A nanobody against a PqqD family protein from Neisseriales

A tryptophan on a helix lies in the middle of this site on the target, a PqqD family protein from Neisseriales. Aliphatic and acidic residues surround it, and a strand rich in aromatic side chains runs alongside. The structures and binding outcomes described here are all computed predictions, with no measured affinities behind them.

Target sequence: MLEINPTKKIQRIDKDVTETEVEGSVVLLHIENGQYYNFNKTGSDLWNGLAQPLSMNELVKLIVDKYSITTDDCQKDILVWLNDAFEHKLIQFVD

Starting nanobody: QVQLVESGGGLVQPGRSLRLSCAASGYDISKKKVAWYRQAPGKQRELVASIGSFGFISYADSVKGRFTISRDNGKNTVYLQMNSLKPEDTAVYYCNVDRGKYWGQGTQVTVSS

Predicted complex (target, then binder):
Amino acid sequence: MLEINPTKKIQRIDKDVTETEVEGSVVLLHIENGQYYNFNKTGSDLWNGLAQPLSMNELVKLIVDKYSITTDDCQKDILVWLNDAFEHKLIQFVD
Amino acid sequence: QVQLVESGGGLVQPGRSLRLSCAASGYDISKKKVAWYRQAPGKQRELVASIGSFGFISYADSVKGRFTISRDNGKNTVYLQMNSLKPEDTAVYYCNVDRGKYWGQGTQVTVSS
Repeated sequence: MLEINPTKKIQRIDKDVTETEVEGSVVLLHIENGQYYNFNKTGSDLWNGLAQPLSMNELVKLIVDKYSITTDDCQKDILVWLNDAFEHKLIQFVD
Repeated sequence: QVQLVESGGGLVQPGRSLRLSCAASGYDISKKKVAWYRQAPGKQRELVASIGSFGFISYADSVKGRFTISRDNGKNTVYLQMNSLKPEDTAVYYCNVDRGKYWGQGTQVTVSS
């Protein structure tokens, strides 16, 4: 599991994915590896927010402001989500 | 102390459905990546589907549109719904939790006339 600096900016990588939405949930097809990715509504908010550079702290605020979950639980879930997205090369660090 | 119990495998005809379960005890899987892998005789083990936080789901191309992974955190269990089964889906299916940290013993799925 990657250790992520909570203030470093992250942005989604759009160039190699085809995106659609089904019932409010984002569906991605990665063109080169053929992998399908789904997010639920909350994960879709993360993906949509990362159309622009955001830090982990800003992502936590985005979700906590919208949903009734604790900051600690949100941080843990976002960290897992970010690690999965990095592993699948869907997001990158930016400045 | 950690146990992963796969169930739901069996022998079915092509076109039928099966639902696999991976029930965990001794480890809370609600915040962990859980994946289904399969291995046919003489083949390399391959990823079938995975589920992470916030519904981060991935599928292998060979099963898209036919298989659905889901999670019931109240039961500490992950499911794989396998529809429109083909003979090529015949394999032992393994549950993997926390990126390779824990593996189940496997459940046999056989799709045959």

Residues are numbered sequentially along each chain, rather than by an antibody convention. At the start, F54 and F56 in the binder's CDR2 both lie against that tryptophan, W81, while the backbones of binder F54, I57 and Y59 form hydrogen bonds with those of target N40, N38 and Y36. The binder's K31, K33 and R99 make salt bridges to the helical acids. Each mutant is built on the current lead, the best design so far, and compared with it.

1. S53→T + Y59→Q, both in CDR2, give a mutant that is predicted to bind better, and it becomes the current lead. Like serine, T53 hydrogen-bonds to the target backbone at D77 and W81 and rests against D77 and V80. Q59 keeps the backbone hydrogen bond with target Y36 but gives up the tyrosine's packing against that residue. Threonine's branched side chain may hold its hydroxyl more steadily, but no new contact explains the gain, and neither swap can take the credit alone.

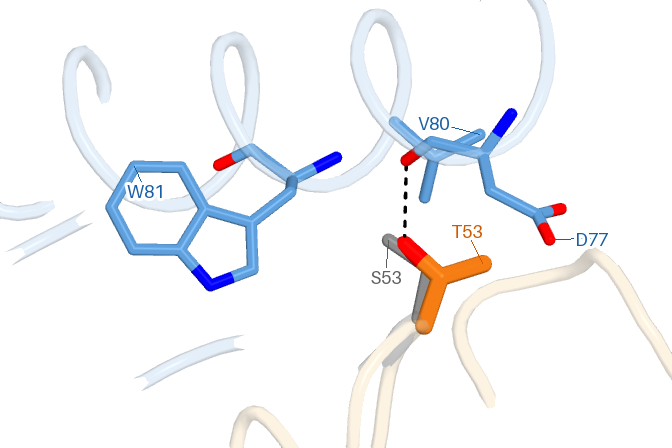
S53→T beside target D77, V80 and W81, with the old side chain in gray, the new one in orange and the target's residues in blue. Here and below, any dashes link polar atoms that lie close in one sampled model; the description keeps to bonds found in a majority of the models.

2. Q59→L leaves predicted binding about the same, so glutamine stays. With either residue, this CDR2 position meets the target strand through a backbone hydrogen bond to Y36. That bond needs no particular side chain, which probably explains why a polar amide and a hydrocarbon serve equally well.

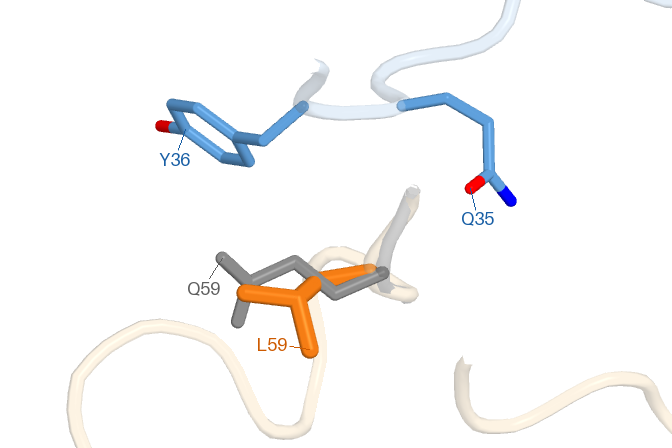
Q59→L with target Q35 and Y36.

3. With T53→A, the nanobody is predicted to bind worse, and threonine is kept. Alanine still touches target D77 and V80, but it has no hydroxyl, and the hydrogen bonds to the backbone at D77 and W81 disappear. Both serine and threonine make those bonds, suggesting that this position contributes a polar attachment to the helix as well as a close fit.

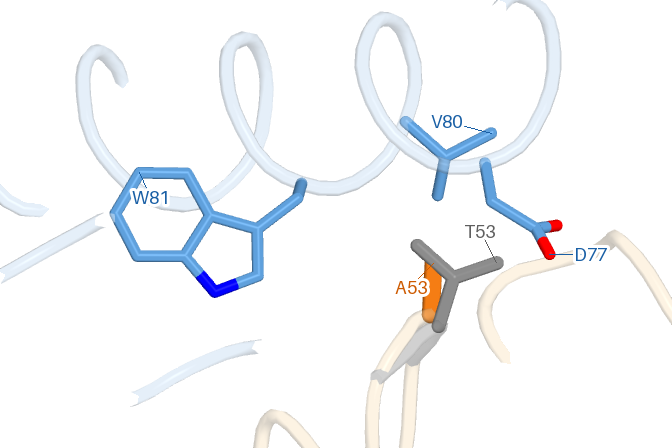
T53→A with target D77, V80 and W81.

4. The CDR2 swap S58→K is predicted to bind worse and is dropped. Serine lies against target Y37, whereas the longer lysine also reaches Q35 and H88. The wider contact does not explain the loss. One possibility is that confining a flexible, charged side chain between strand and helix costs more than the added contact returns.

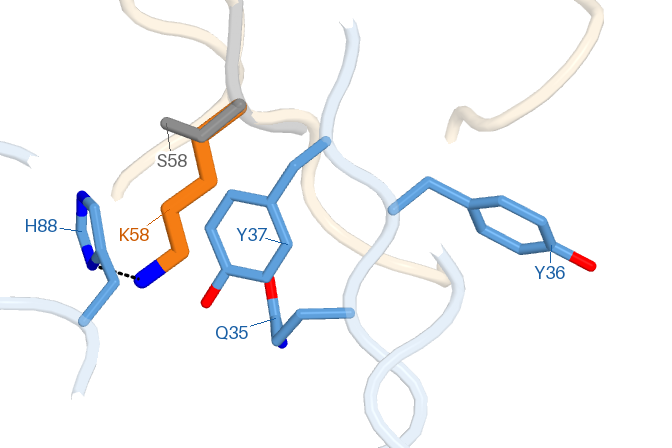
S58→K with target Q35, Y36, Y37 and H88.

5. G55→T, between the two phenylalanines of CDR2, yields a mutant predicted to bind worse. Glycine only grazes target N38, F39 and N40, while threonine settles against N40. Glycine allows backbone angles that a branched residue resists, so the swap may strain the loop, although the contacts alone do not show this. The current lead keeps G55.

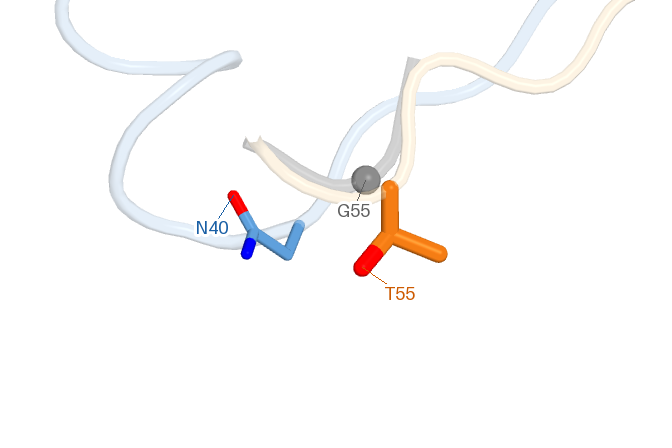
G55→T next to target N40.

6. K31→R, in CDR1, is predicted to bind better and is carried forward. Lysine forms a salt bridge with target D77; arginine bridges to both D73 and D77 and lies against them. Its broad guanidinium group suits acids spaced about a helical turn apart, a plausible source of the gain. Elsewhere, binder F56 regains a contact with target Y37 seen at the start, and binder S58 acquires a hydrogen bond to target H88, so some of the benefit may be indirect.

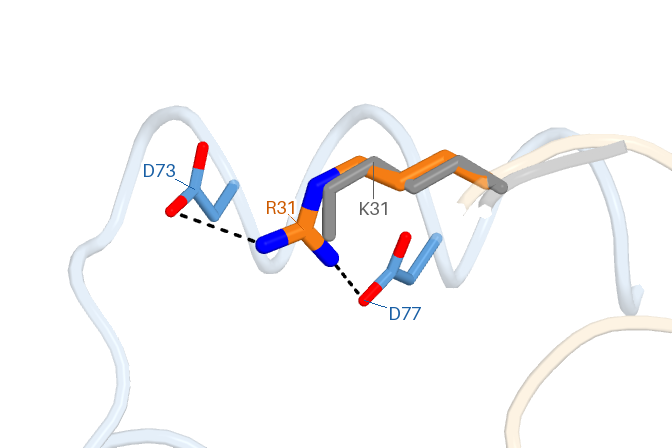
K31→R with target D73 and D77.

7. S58→K, now made alongside R31, is again predicted to bind worse, and serine remains. Lysine touches target Q35, Y37 and H88 as before, this time at the expense of serine's hydrogen bond to H88. Binder F56 also loses contact with target Y37, and framework D61 with target Y36. Since lysine fares poorly whether or not there is a hydrogen bond to lose, its size or charge is the likelier problem.

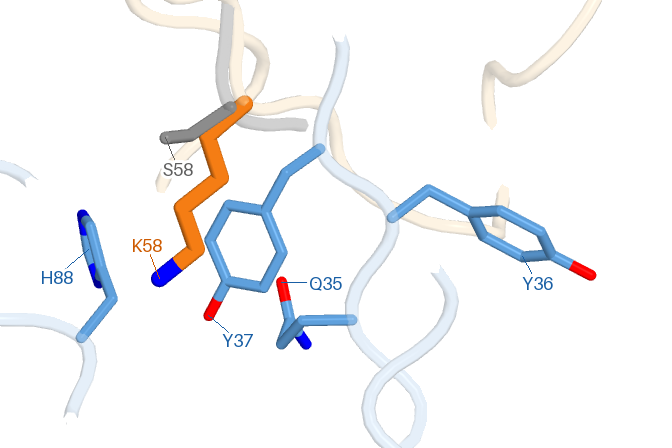
S58→K among target Q35, Y36, Y37 and H88.

8. In CDR3, R99→S makes no appreciable difference to predicted binding, and the current lead stands. Arginine touches target M1 and N83 and forms salt bridges with D84 and E87, whereas serine makes no lasting contact. Those interactions apparently bring little net benefit, perhaps because they only just repay the cost of ordering the arginine and stripping water from the charges.

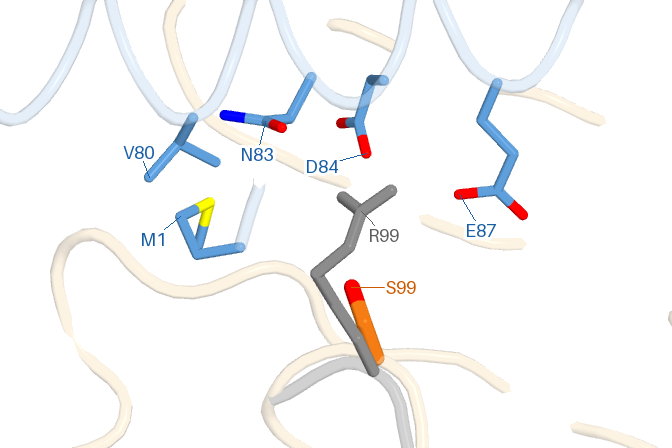
R99→S with target M1, V80, N83, D84 and E87.

9. F54→L + Q59→R is predicted to bind about as well as the current lead and is not adopted. Leucine keeps the backbone bond to target N40 and the contacts with T42, D77, I78 and W81, but no longer reaches L46. R59 keeps its backbone bond to target Y36 and adds a hydrogen bond to N38. Meanwhile binder R31 meets target K76, and a hydrogen bond to target H88 is gained by binder K33 and lost by S58. The swaps may each be neutral, or a loss at one may offset a gain at the other.

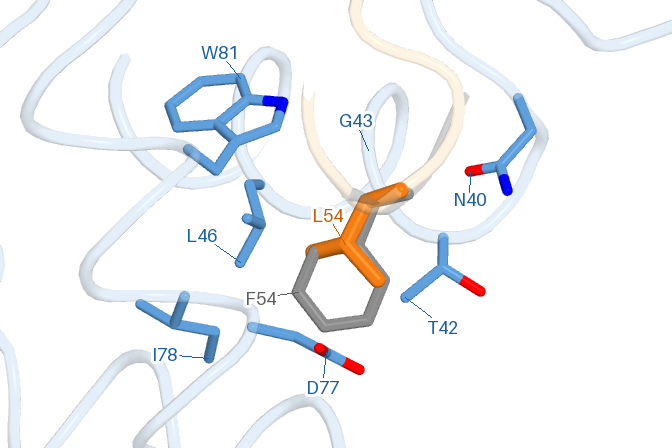
F54→L with target N40, T42, G43, L46, D77, I78 and W81.

10. The F56→Y mutant is predicted to bind far worse and is set aside. The ring retains its target neighbors Y37, F39, W81, D84, A85 and H88, and adds L90. The new hydroxyl, however, finds no hydrogen-bond partner on the target, and burying it in this largely nonpolar pocket is probably costly. Binder S58 also loses its bond to target H88, and binder R99 its contact with target N83, which may reflect crowding.

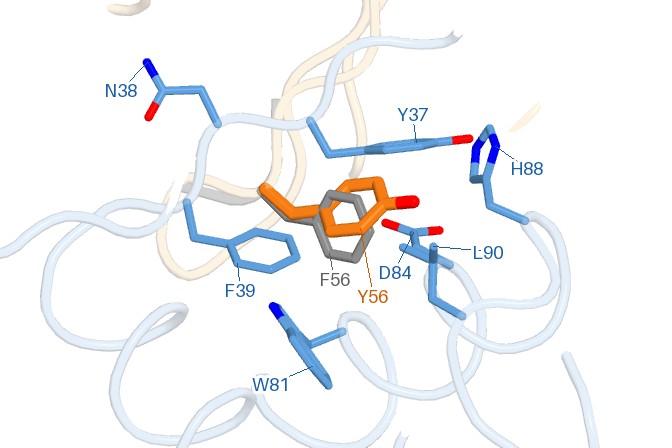
F56→Y with target Y37, N38, F39, W81, D84, H88 and L90.

11. After F54→H, predicted binding is far worse, so phenylalanine stays. Histidine preserves the backbone bond to target N40, touches the same T42, L46, D77, I78 and W81, and even adds a hydrogen bond to T42. Farther off, the bond from binder S58 to target H88 is lost. The likely difficulty is polarity: an imidazole gives up favorable interactions with water to sit among leucine, isoleucine and tryptophan, and the new bond seems not to compensate.

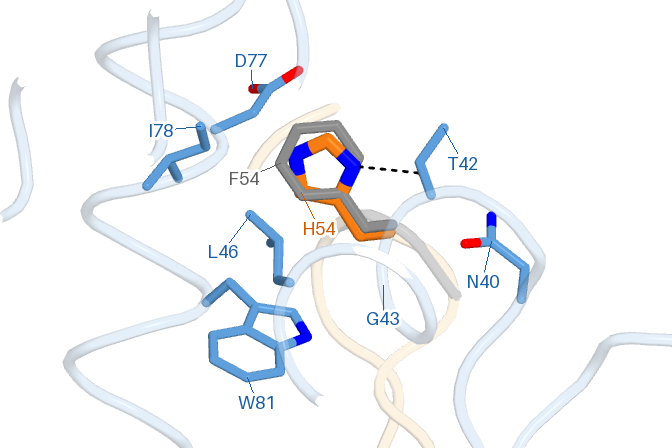
F54→H with target N40, T42, G43, L46, D77, I78 and W81.

12. F56→L is predicted to bind far worse and is not kept. Leucine still reaches target F39 and W81 but loses Y37, D84, A85 and H88. Hydrophobic character alone therefore appears insufficient. Taken with the tyrosine mutant, this suggests a pocket that needs the breadth of an aromatic ring but does not tolerate a hydroxyl at its tip.

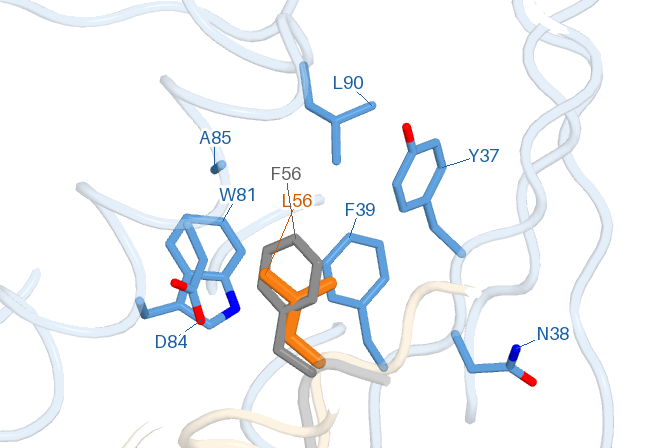
F56→L with target Y37, N38, F39, W81, D84, A85 and L90.

13. Shortening a CDR2 side chain with I57→V leaves the prediction essentially unchanged, and isoleucine is retained. Both residues pair their backbone with that of target N38, and a lost contact between binder D61 and target Y36 has no evident cost. Both are also branched residues suited to an extended strand, which may be all this position requires.

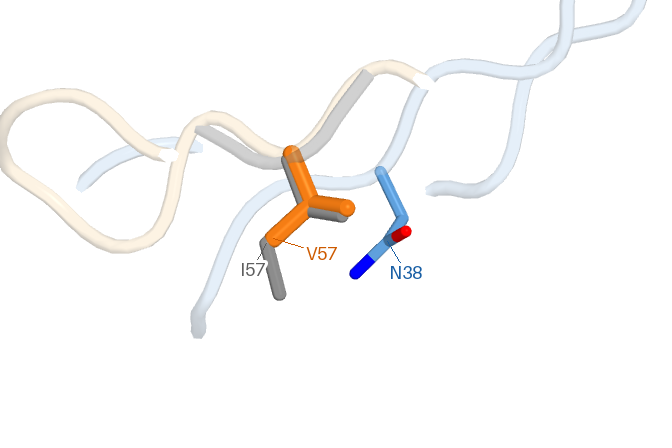
I57→V next to target N38.

14. With R99→F in CDR3, the nanobody is predicted to bind far better, and this mutant becomes the current lead. The position gives up its salt bridges to target D84 and E87. The ring keeps contact with M1 and N83 and now also lies against V80 and D84, while binder R31 loses its packing against target D77. Since serine shows the arginine to be dispensable, the gain plausibly comes from covering the nonpolar surface that methionine and valine offer beside the acids.

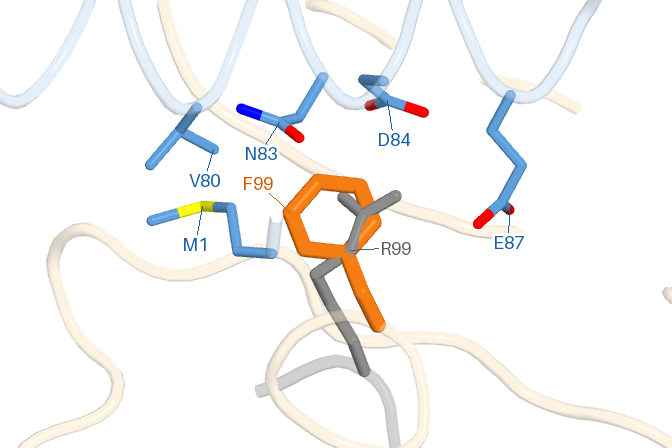
R99→F with target M1, V80, N83, D84 and E87.

15. Together, S58→T + F99→Y are predicted to make binding far worse, and neither is carried forward. T58 still touches target Y37 but lacks the hydrogen bond to H88. Y99 stays against target M1 and N83, trading the packing against V80 and D84 for hydrogen bonds to their backbone and to the D84 side chain. Binder D61 loses a backbone bond with target G34, while binder R31 recovers its packing against target D77. Extra bulk at 58, poorer nonpolar contact at 99, or both could be responsible.

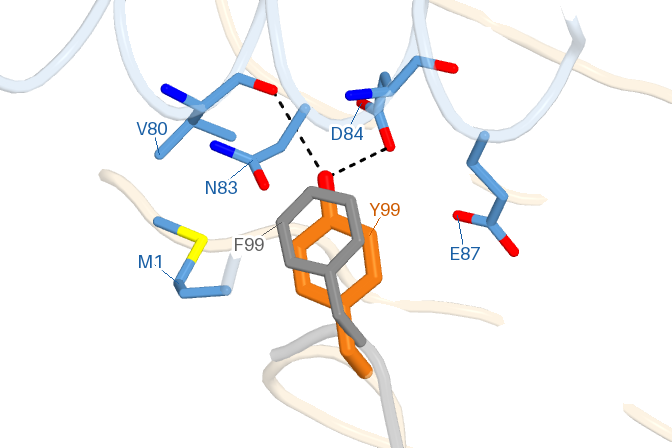
F99→Y with target M1, V80, N83, D84 and E87.

16. F54→D is predicted to bind worse, leaving the current lead in place. Aspartate keeps the backbone bond to target N40 and the contact with T42, but loses the packing against L46, D77, I78 and W81 and brings a negative charge close to D77. An underfilled pocket and charge repulsion are the likely penalties. The contacts do not explain why the drop is smaller than histidine's, though that swap is made on a different lead.

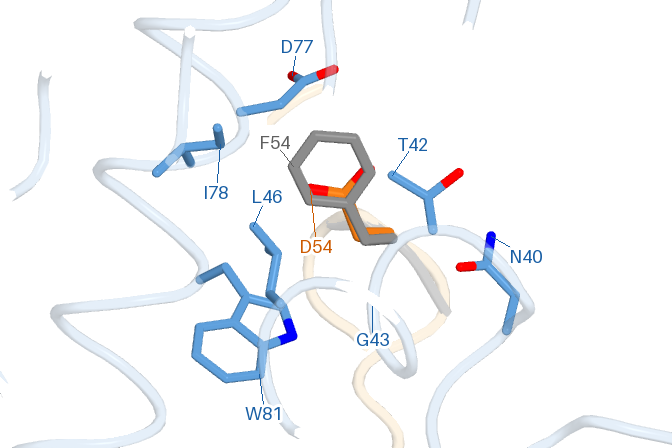
F54→D with target N40, T42, G43, L46, D77, I78 and W81.

The best design overall is mutant 14, which carries K31→R + S53→T + Y59→Q + R99→F. It is predicted to bind far better than the starting nanobody, and its interface is modelled with confidence.

Final nanobody: QVQLVESGGGLVQPGRSLRLSCAASGYDISRKKVAWYRQAPGKQRELVASIGTFGFISQADSVKGRFTISRDNGKNTVYLQMNSLKPEDTAVYYCNVDFGKYWGQGTQVTVSS

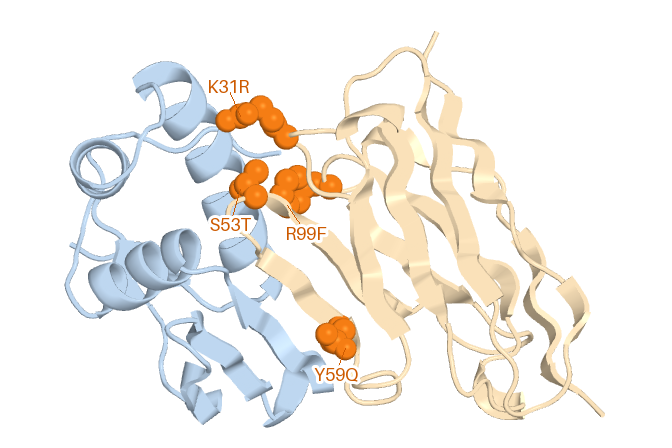
The whole final complex, with the target in pale blue, the binder in pale orange and the side chains that differ from the start as orange spheres.

Against this target, the predictions favor a binder with phenylalanines at 54 and 56, both against target W81, and another at 99 covering target M1 and V80. Around these rings they favor a small hydroxyl-bearing residue at 53 to bond with the helix backbone, glycine at 55, serine at 58, and arginine at 31 to span target D73 and D77. Binder positions 57 and 59 hold the target strand mainly through their backbones and appear more tolerant, accepting valine and leucine respectively.

The predictions disfavor histidine or aspartate at 54, tyrosine or leucine at 56, alanine at 53, threonine at 55, lysine at 58, and threonine at 58 combined with tyrosine at 99. Leucine at 54 is tolerated, but is seen only together with arginine at 59. Added hydrogen bonds and salt bridges are an unreliable guide here: the predictions favor nonpolar rings that fill the pockets, with polar groups left to the surrounding backbone and side chains.